The target is a cysteine proteinase inhibitor from a flowering plant, possibly one domain of it: MTGAISPGRKVGGRSEVKDVESNKDVQELGRFAVQEYNCQLQENHTTKEELLSFSKVVEAQRQVVAGLKYYMRVVTTVSHAEPEGHGKRVYDAVVVVKPWLGSRVLVSFEPVKGCKLRFA
The binder is a 68-residue miniprotein, and its starting sequence is: NEEDDEEDDEEEEAERIFKRKMKKYLMRRYRIIRRIIIRLFGGAKSVRAKILIKILEKIMAIMMQRLQ

A model of the two together, with the target as the first chain:
């Protein structure tokens, strides 16, 4: 019995999405999240150099609510990023999808705190 | 004779077609049931209609998740 170290499996809860990087639907949701975030930045008169380019979703969890709620770890680059990709930024995005309405709503888009890329 | 490889590809394609058709069927059923709920309970802003639509949408989400 090895279930003692599985804290992410909550009751009625979030489940891992398998094969995230090849899951077209999840990748499109990550792209939507970045696009929506960029639109919000432009409405706040942010310069284009702060805009993000979607790269990929590397992890995702899904939860049934009155819709499908996706918790995604989204890799992006800043628009002025150097060719070697040092402008990499990682965000946690939450999107609620209701396919029966054709609805996608960005709930949150936050930088990953404590990211270890600098130290790893 | 390469029937084994083509049979596997055909099964994957048939599953995709089935899932696509089921998603469309479920979306049509959602629209019908939602319209009935709204008519029975006095409009989309009715508290009773909102509660029932949330239950319907949870059922839809469960079914859509299973079709992923």
């Amino acid at each position: 019995m090895t279930g003692a170290i599985s804290p992410g499996r909550k009751v009625g809860g979030r489940s891992e999405v398998k094969d995230v990087e090849s899951n077209k639907d999840v990748q499109e949701l990550g792209r939507f999240a970045v696009q929506e975030y960029n639109c919000q930045l432009q409405e706040n008169h942010t310069t284009k150099e702060e805009l993000l380019s979607f790269s990929k979703v590397v992890e995702a969890q899904r939860q049934v609510v009155a819709g499908l709620k996706y918790y995604m770890r989204v890799v992006t680059t800043v628009s002025h990023a150097e060719p070697e990709g040092h402008g990499k930024r990682v965000y946690d995005a939450v999107v609620v999808v209701k396919p029966w309405l054709g609805s996608r709503v960005l709930v949150s888009f936050e930088p990953v705190k404590g990211c270890k890329l600098r130290f790893a | 004779n390469e029937e084994d490889d083509e049979e596997d590809d055909e099964e994957e394609e048939a599953e995709r077609i089935f899932k696509r058709k089921m998603k469309k069927y479920l979306m049509r059923r959602y629209r019908i049931i939602r319209r009935i709920i709204i008519r029975l309970f006095g409009g989309a802003k009715s508290v009773r209609a909102k509660i029932l639509i949330k239950i319907l949408e949870k059922i839809m989400a469960i079914m859509m998740q299973r079709l992923q």

Proteins of the target's family block papain-like proteases. The structures and the outcomes below are all computed: each design is judged on a predicted complex and the scores of its interface, and nothing here has been measured.

Two helices of the starting binder face the target. The centre of the site is target Trp100, flanked by Pro99, Leu101 and Lys98, with a neighbouring stretch from Arg62 to Leu68 alongside. From helix 1, binder Met27 and Tyr30 reach the tryptophan. From helix 2 come Glu57, Met60, Ala61 and Met64, while Lys58 and Ile62 lie against Val64 and Gln65 hydrogen-bonds to Arg62. Glu57 also forms a salt bridge with Lys98 and a hydrogen bond to Trp100. At each step, mutations are made in the best design so far, the incumbent, and the result is compared with it.

Step 1 combines Met27→Gln and Tyr30→Ile, both on helix 1. The double mutant scores below the incumbent, which stays. Before the change, Met27 touches Pro99 and Trp100, and Tyr30 touches Trp100 and Leu101. Afterwards the model gives no placement reliable enough to read contacts from. Swapping a nonpolar side chain for a polar one and removing an aromatic ring may both cost something, but the pair cannot be separated here.

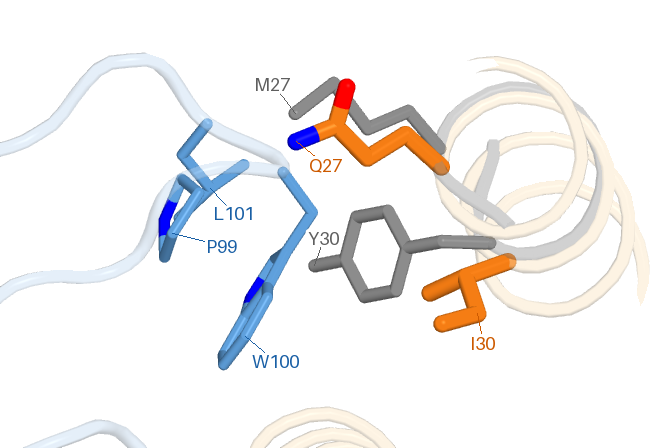
Met27→Gln and Tyr30→Ile laid onto the earlier design's pose, with the old side chains gray, the new ones orange, and target Pro99, Trp100 and Leu101 blue. Each close-up shows one of several predicted models, with close polar atoms joined by dashes; only those that persist from model to model count as bonds in the text.

Step 2 is Met60→Phe, in the middle of helix 2. It is predicted to be very harmful, and the incumbent stays. Met60 rests against Trp100; with Phe60 the predicted complex is no longer trustworthy. Phenylalanine is also nonpolar, so lost greasiness is not the problem. Its bulkier, more rigid ring may simply fit poorly here.

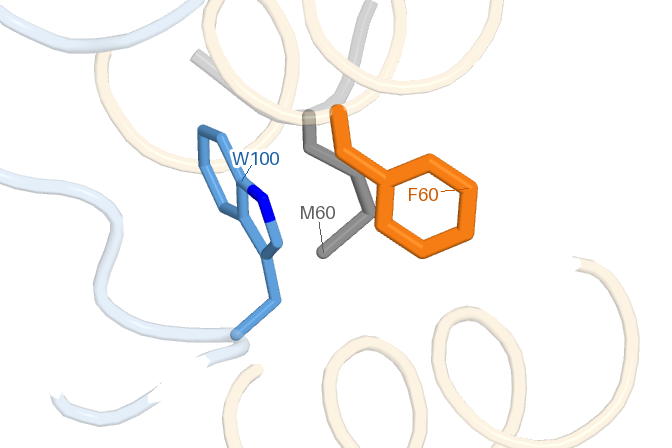
Met60→Phe beside target Trp100.

Step 3 pairs Glu57→Tyr with Met60→Phe, one turn apart on helix 2. The modelled interaction gets much weaker, so the pair is dropped. Glu57 gives up a salt bridge with Lys98, a hydrogen bond to Trp100 and contact with Ala66, and the new pose is too uncertain to show what replaces them. Tyrosine carries no negative charge to offer the lysine, a likely cost, though Phe60 is already harmful alone.

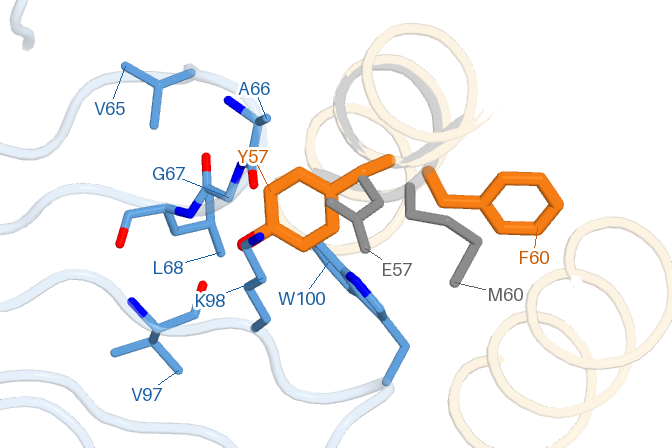
Glu57→Tyr and Met60→Phe laid onto the earlier design's pose, near target Ala66, Lys98 and Trp100.

Step 4 returns to helix 1 with a single mutation, Met27→Thr. It scores far above the incumbent and is carried forward. The contacts do not explain why: Thr27 still touches Trp100 but loses Pro99, and elsewhere Lys58 loses its contact with Val64. On paper the interface has shrunk, a reminder that a contact list is not a score.

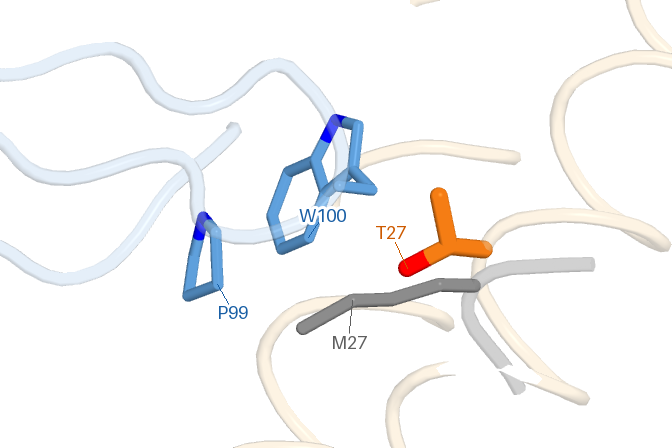
Met27→Thr beside target Pro99 and Trp100.

Step 5 tests Tyr30→Leu in the threonine-bearing design. It falls far below the incumbent and is set aside. Tyr30 lies against Trp100 and Leu101, and once it is leucine the model finds no dependable arrangement. Leucine is nonpolar and fairly large, so what is missed may be the aromatic ring, a natural partner for tryptophan.

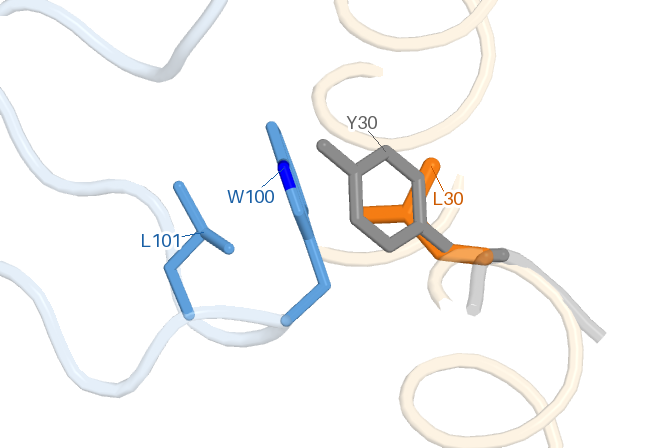
Tyr30→Leu laid onto the earlier design's pose, near target Trp100 and Leu101.

Step 6 is Met64→Ser, near the end of helix 2. The modelled interaction gets weaker, and methionine is kept. Met64 covers Pro99 and Trp100; Ser64 makes only faint contact with either. Glu57 also loses its hydrogen bond to Trp100, while Lys58 gains a contact with Val65. A small polar side chain probably leaves this nonpolar surface poorly covered.

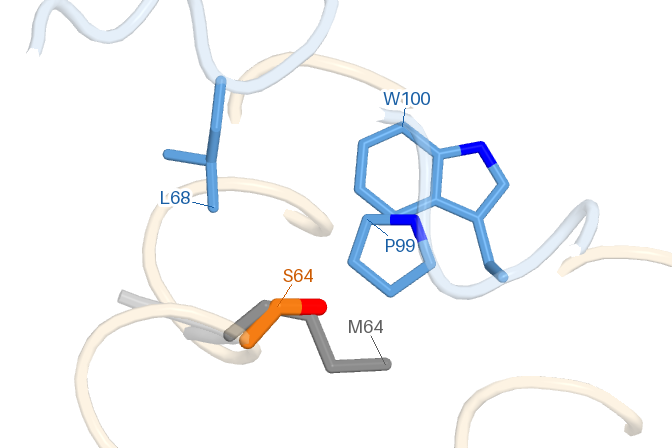
Met64→Ser near target Leu68, Pro99 and Trp100.

Step 7 joins Glu12→Ser, in a loop, to Lys58→Ile, on helix 2. The pair is predicted to be helpful and becomes part of the incumbent. Residue 12 has no steady contact with the target before or after. Lys58 only grazes Val64, Val65 and Ala66, whereas Ile58 sits firmly against Val11 and Ala66. A nonpolar side chain plausibly suits these nonpolar neighbours better than a charged one, although the two mutations are not tested apart.

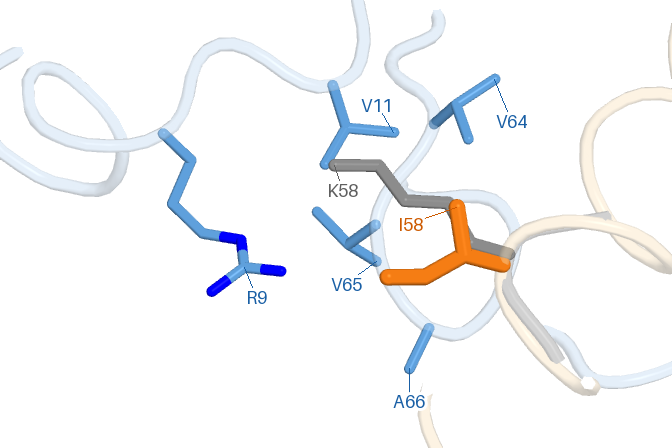
Lys58→Ile near target Val11, Val64, Val65 and Ala66.

Step 8 combines Ala61→Val and Met64→Ser on helix 2. The result is far below the incumbent, and neither change is kept. Ala61 nestles against Gly67, Leu68 and Trp100, and Met64 against Pro99 and Trp100; the variant's pose is too unsure to read. Ser64 is harmful alone in step 6, so part of the loss may be its doing, and the share due to Val61 remains open.

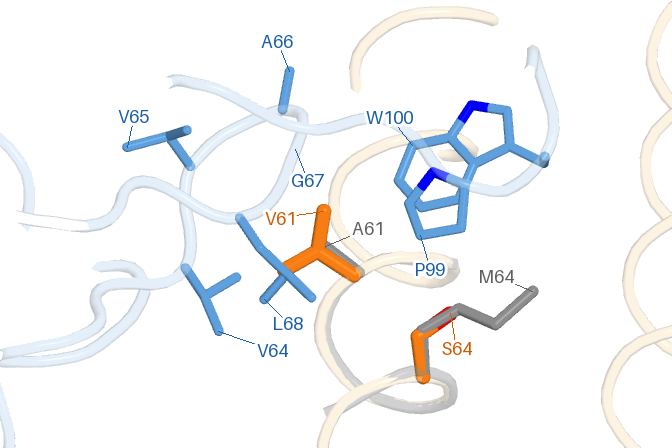
Ala61→Val and Met64→Ser laid onto the earlier design's pose, near target Gly67, Leu68, Pro99 and Trp100.

Step 9 makes Lys54→Asp on helix 2 and Gln68→Lys in the loop at the binder's end. The double mutant scores below the incumbent and is not adopted. Residue 54 brushes Ala66 either way. Gln68 hydrogen-bonds to Tyr70; Lys68 loses that bond and lies against Arg62 instead. Two positive charges side by side should repel, which may account for some of the drop.

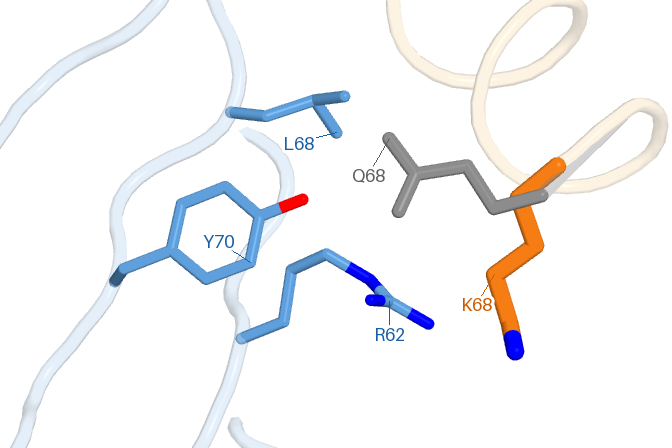
Gln68→Lys near target Arg62, Leu68 and Tyr70.

Step 10 tries Tyr30→Arg. It is predicted to be very harmful, and tyrosine stays. The contacts at stake are again those with Trp100 and Leu101, and again no reliable pose replaces them. Arginine is long enough to cover a surface, but it brings a charge and no aromatic ring, consistent with the inference drawn from leucine.

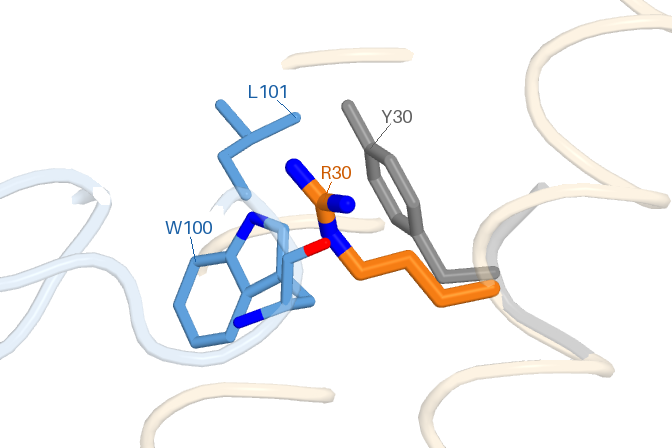
Tyr30→Arg laid onto the earlier design's pose, near target Trp100 and Leu101.

Step 11 pairs Ala61→Ser with Met64→Leu. The modelled interaction gets weaker, and the incumbent stands. Little in the contacts accounts for this. Ser61 keeps all of alanine's neighbours and adds a hydrogen bond to the backbone of Gly67, and Leu64 still covers Pro99 and Trp100. The only recorded loss is Gln65's contact with Leu68. An added hydrogen bond does not guarantee a gain.

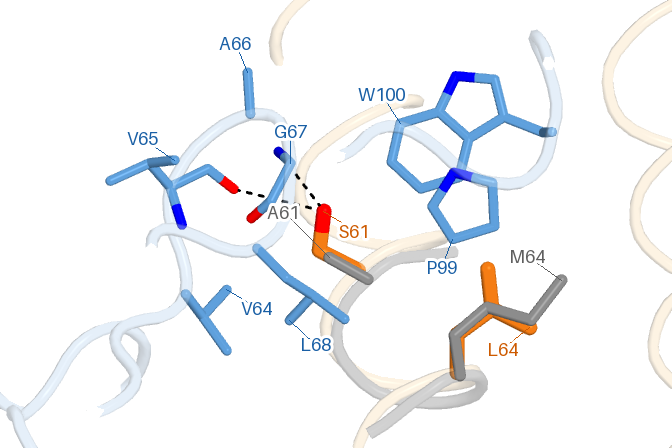
Ala61→Ser and Met64→Leu near target Gly67, Leu68, Pro99 and Trp100.

Step 12 brings together Lys54→Glu and Gln65→Leu, both on helix 2. The pair scores above the incumbent and is carried forward. Leu65 gives up the hydrogen bond to Arg62 and the contact with Leu68, keeping only its contact with Arg62, so the gain does not come from more contacts there. Glu54 lightly touches Ile5, Arg9 and Ala66; its negative charge near Arg9 may help, but the two mutations are never separated.

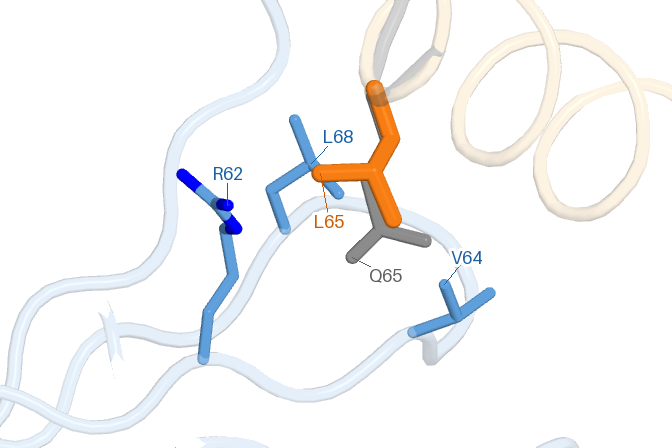
Gln65→Leu near target Arg62, Val64 and Leu68.

Step 13 couples Ala44→Pro, in a loop, with Ile62→Met on helix 2. The score hardly moves, and the incumbent is retained. Residue 44 has no steady contact with the target, and Met62 rests on Val64 just as Ile62 does. One nonpolar side chain seems to serve as well as the other. In the incumbent, binder Asp9 lies near target Asp19, an unfavourable pairing of negative charges; it disappears here without visible benefit.

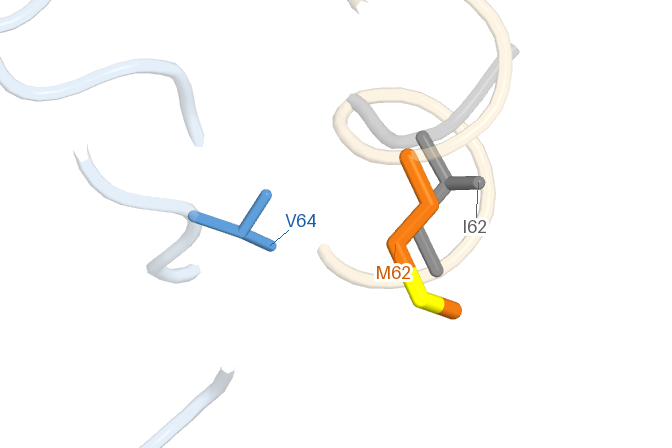
Ile62→Met, from the pair with Ala44→Pro, beside target Val64.

Step 14 makes Ile62→Met alone. It is predicted to be harmless, level with the incumbent, which is kept. The contact with Val64 survives and the Asp9–Asp19 closeness again vanishes. This isolates the point: at position 62, isoleucine and methionine are interchangeable as far as the model can tell.

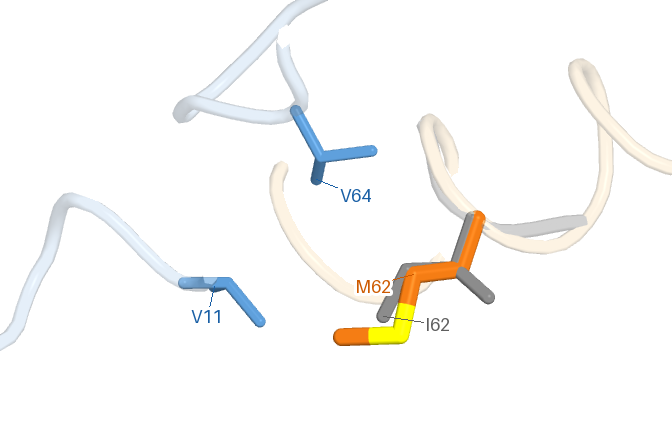
Ile62→Met on its own, near target Val11 and Val64.

Step 15 changes Glu11→Leu in a loop and Lys23→Arg on helix 1. The outcome is a near tie, and the incumbent remains. Neither residue has a steady contact with the target before or after, which fits the lack of effect. Only the closeness of Asp9 to Asp19 goes.

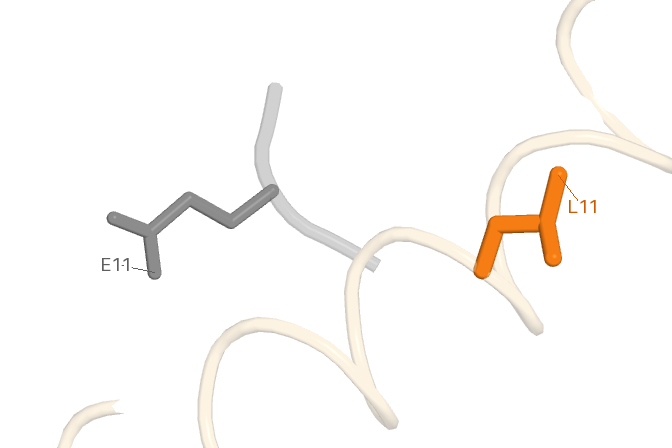
Glu11→Leu, with the old binder laid onto the new pose and no target residue close enough to draw.

Step 16 is Tyr25→Phe on helix 1. Its score is practically unchanged, so it is not carried forward. The mutation removes a hydroxyl group from a side chain that does not touch the target, so little change at the interface is to be expected. Unlike Tyr30, this tyrosine plays no direct part in the site.

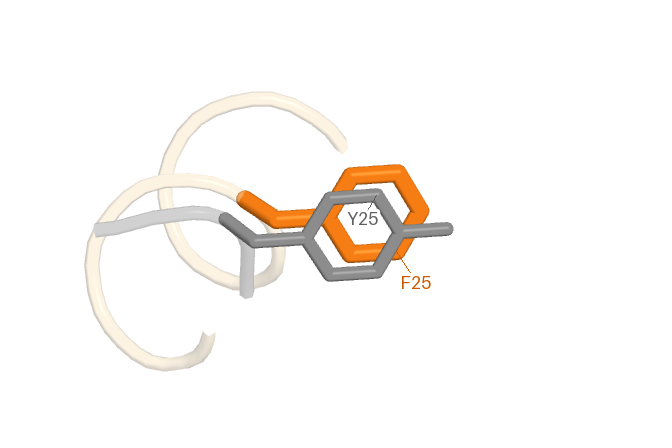
Tyr25→Phe, with no target residue close enough to draw.

Step 17 joins Glu57→Tyr to Leu65→His on helix 2. The modelled interaction gets much weaker, and both are rejected. Glu57 holds Lys98 through its salt bridge and Trp100 through a hydrogen bond, and Leu65 lies along Arg62; the variant offers no pose firm enough to compare. Losing the negative charge opposite Lys98 is again a likely cost, with His65 an unmeasured contributor.

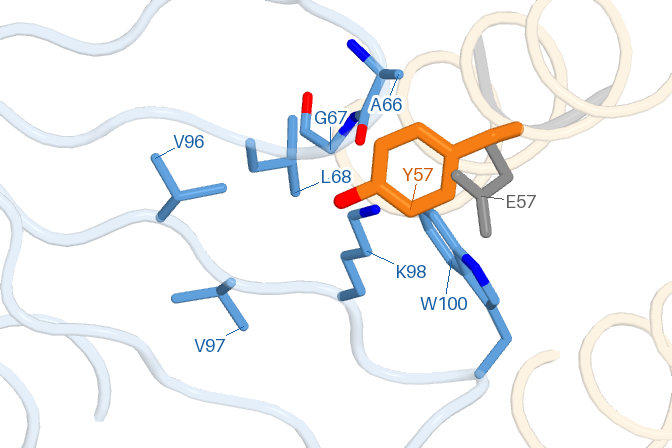
Glu57→Tyr laid onto the earlier design's pose, near target Ala66, Lys98 and Trp100.

Step 18 combines Arg34→Tyr on helix 1 with Ala61→Val on helix 2. It lands far below the incumbent, which stays. Residue 34 makes no steady contact either way. Val61 keeps alanine's neighbours and adds Val64, yet Glu57 loses its hydrogen bond to Trp100 and Ile58 its contact with Ala66. The larger side chain may disturb its surroundings more than its own new contact repays.

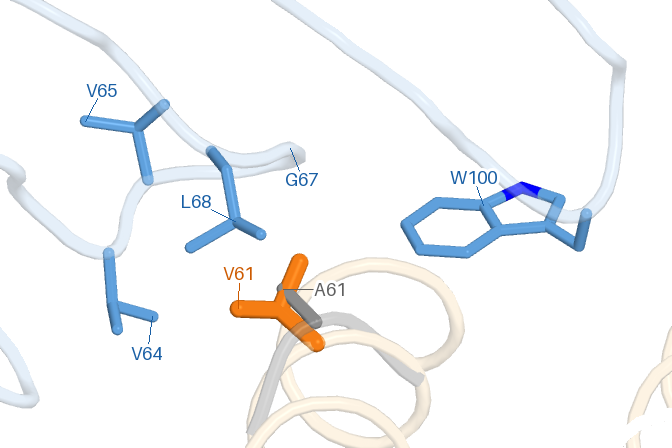
Ala61→Val near target Val64, Gly67, Leu68 and Trp100.

The best design is therefore the incumbent from step 12, carrying Glu12→Ser, Met27→Thr, Lys54→Glu, Lys58→Ile and Gln65→Leu. It scores far above the start, with a confidently predicted interface: NEEDDEEDDEESEAERIFKRKMKKYLTRRYRIIRRIIIRLFGGAKSVRAKILIEILEIIMAIMMLRLQ

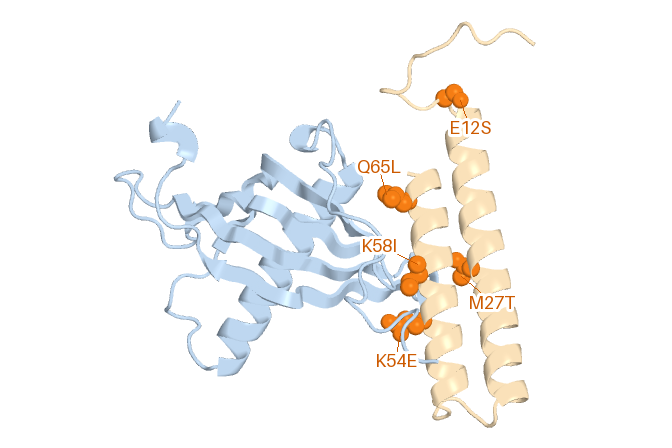
The whole final complex, with the target pale blue, the binder pale orange, and the side chains that differ from the start shown as orange spheres.

What this target wants, so far as the predictions go, is a snug, mostly nonpolar cover over Trp100, with charge placed only where it has a partner. Position 30 favors tyrosine: leucine and arginine each fail alone, and isoleucine fails in a pair. Position 60 favors methionine over phenylalanine. Position 64 also favors methionine; serine is worse alone, while leucine is worse only alongside Ser61. Position 61 seems to need something as small as alanine, since valine and serine both accompany losses, though always with a partner mutation. Position 57 favors glutamate, which answers Lys98; tyrosine does badly twice, each time in company.

Threonine at 27 is a clear predicted gain that the contacts leave unexplained. Isoleucine at 58 and leucine at 65 are favored too, but each arrives with another change. Position 62 accepts isoleucine or methionine. Near Arg62, a positive charge at position 68 is best avoided, a tentative lesson because it rests on a double mutant. Positions that never meet the target, such as 25, offer little to gain.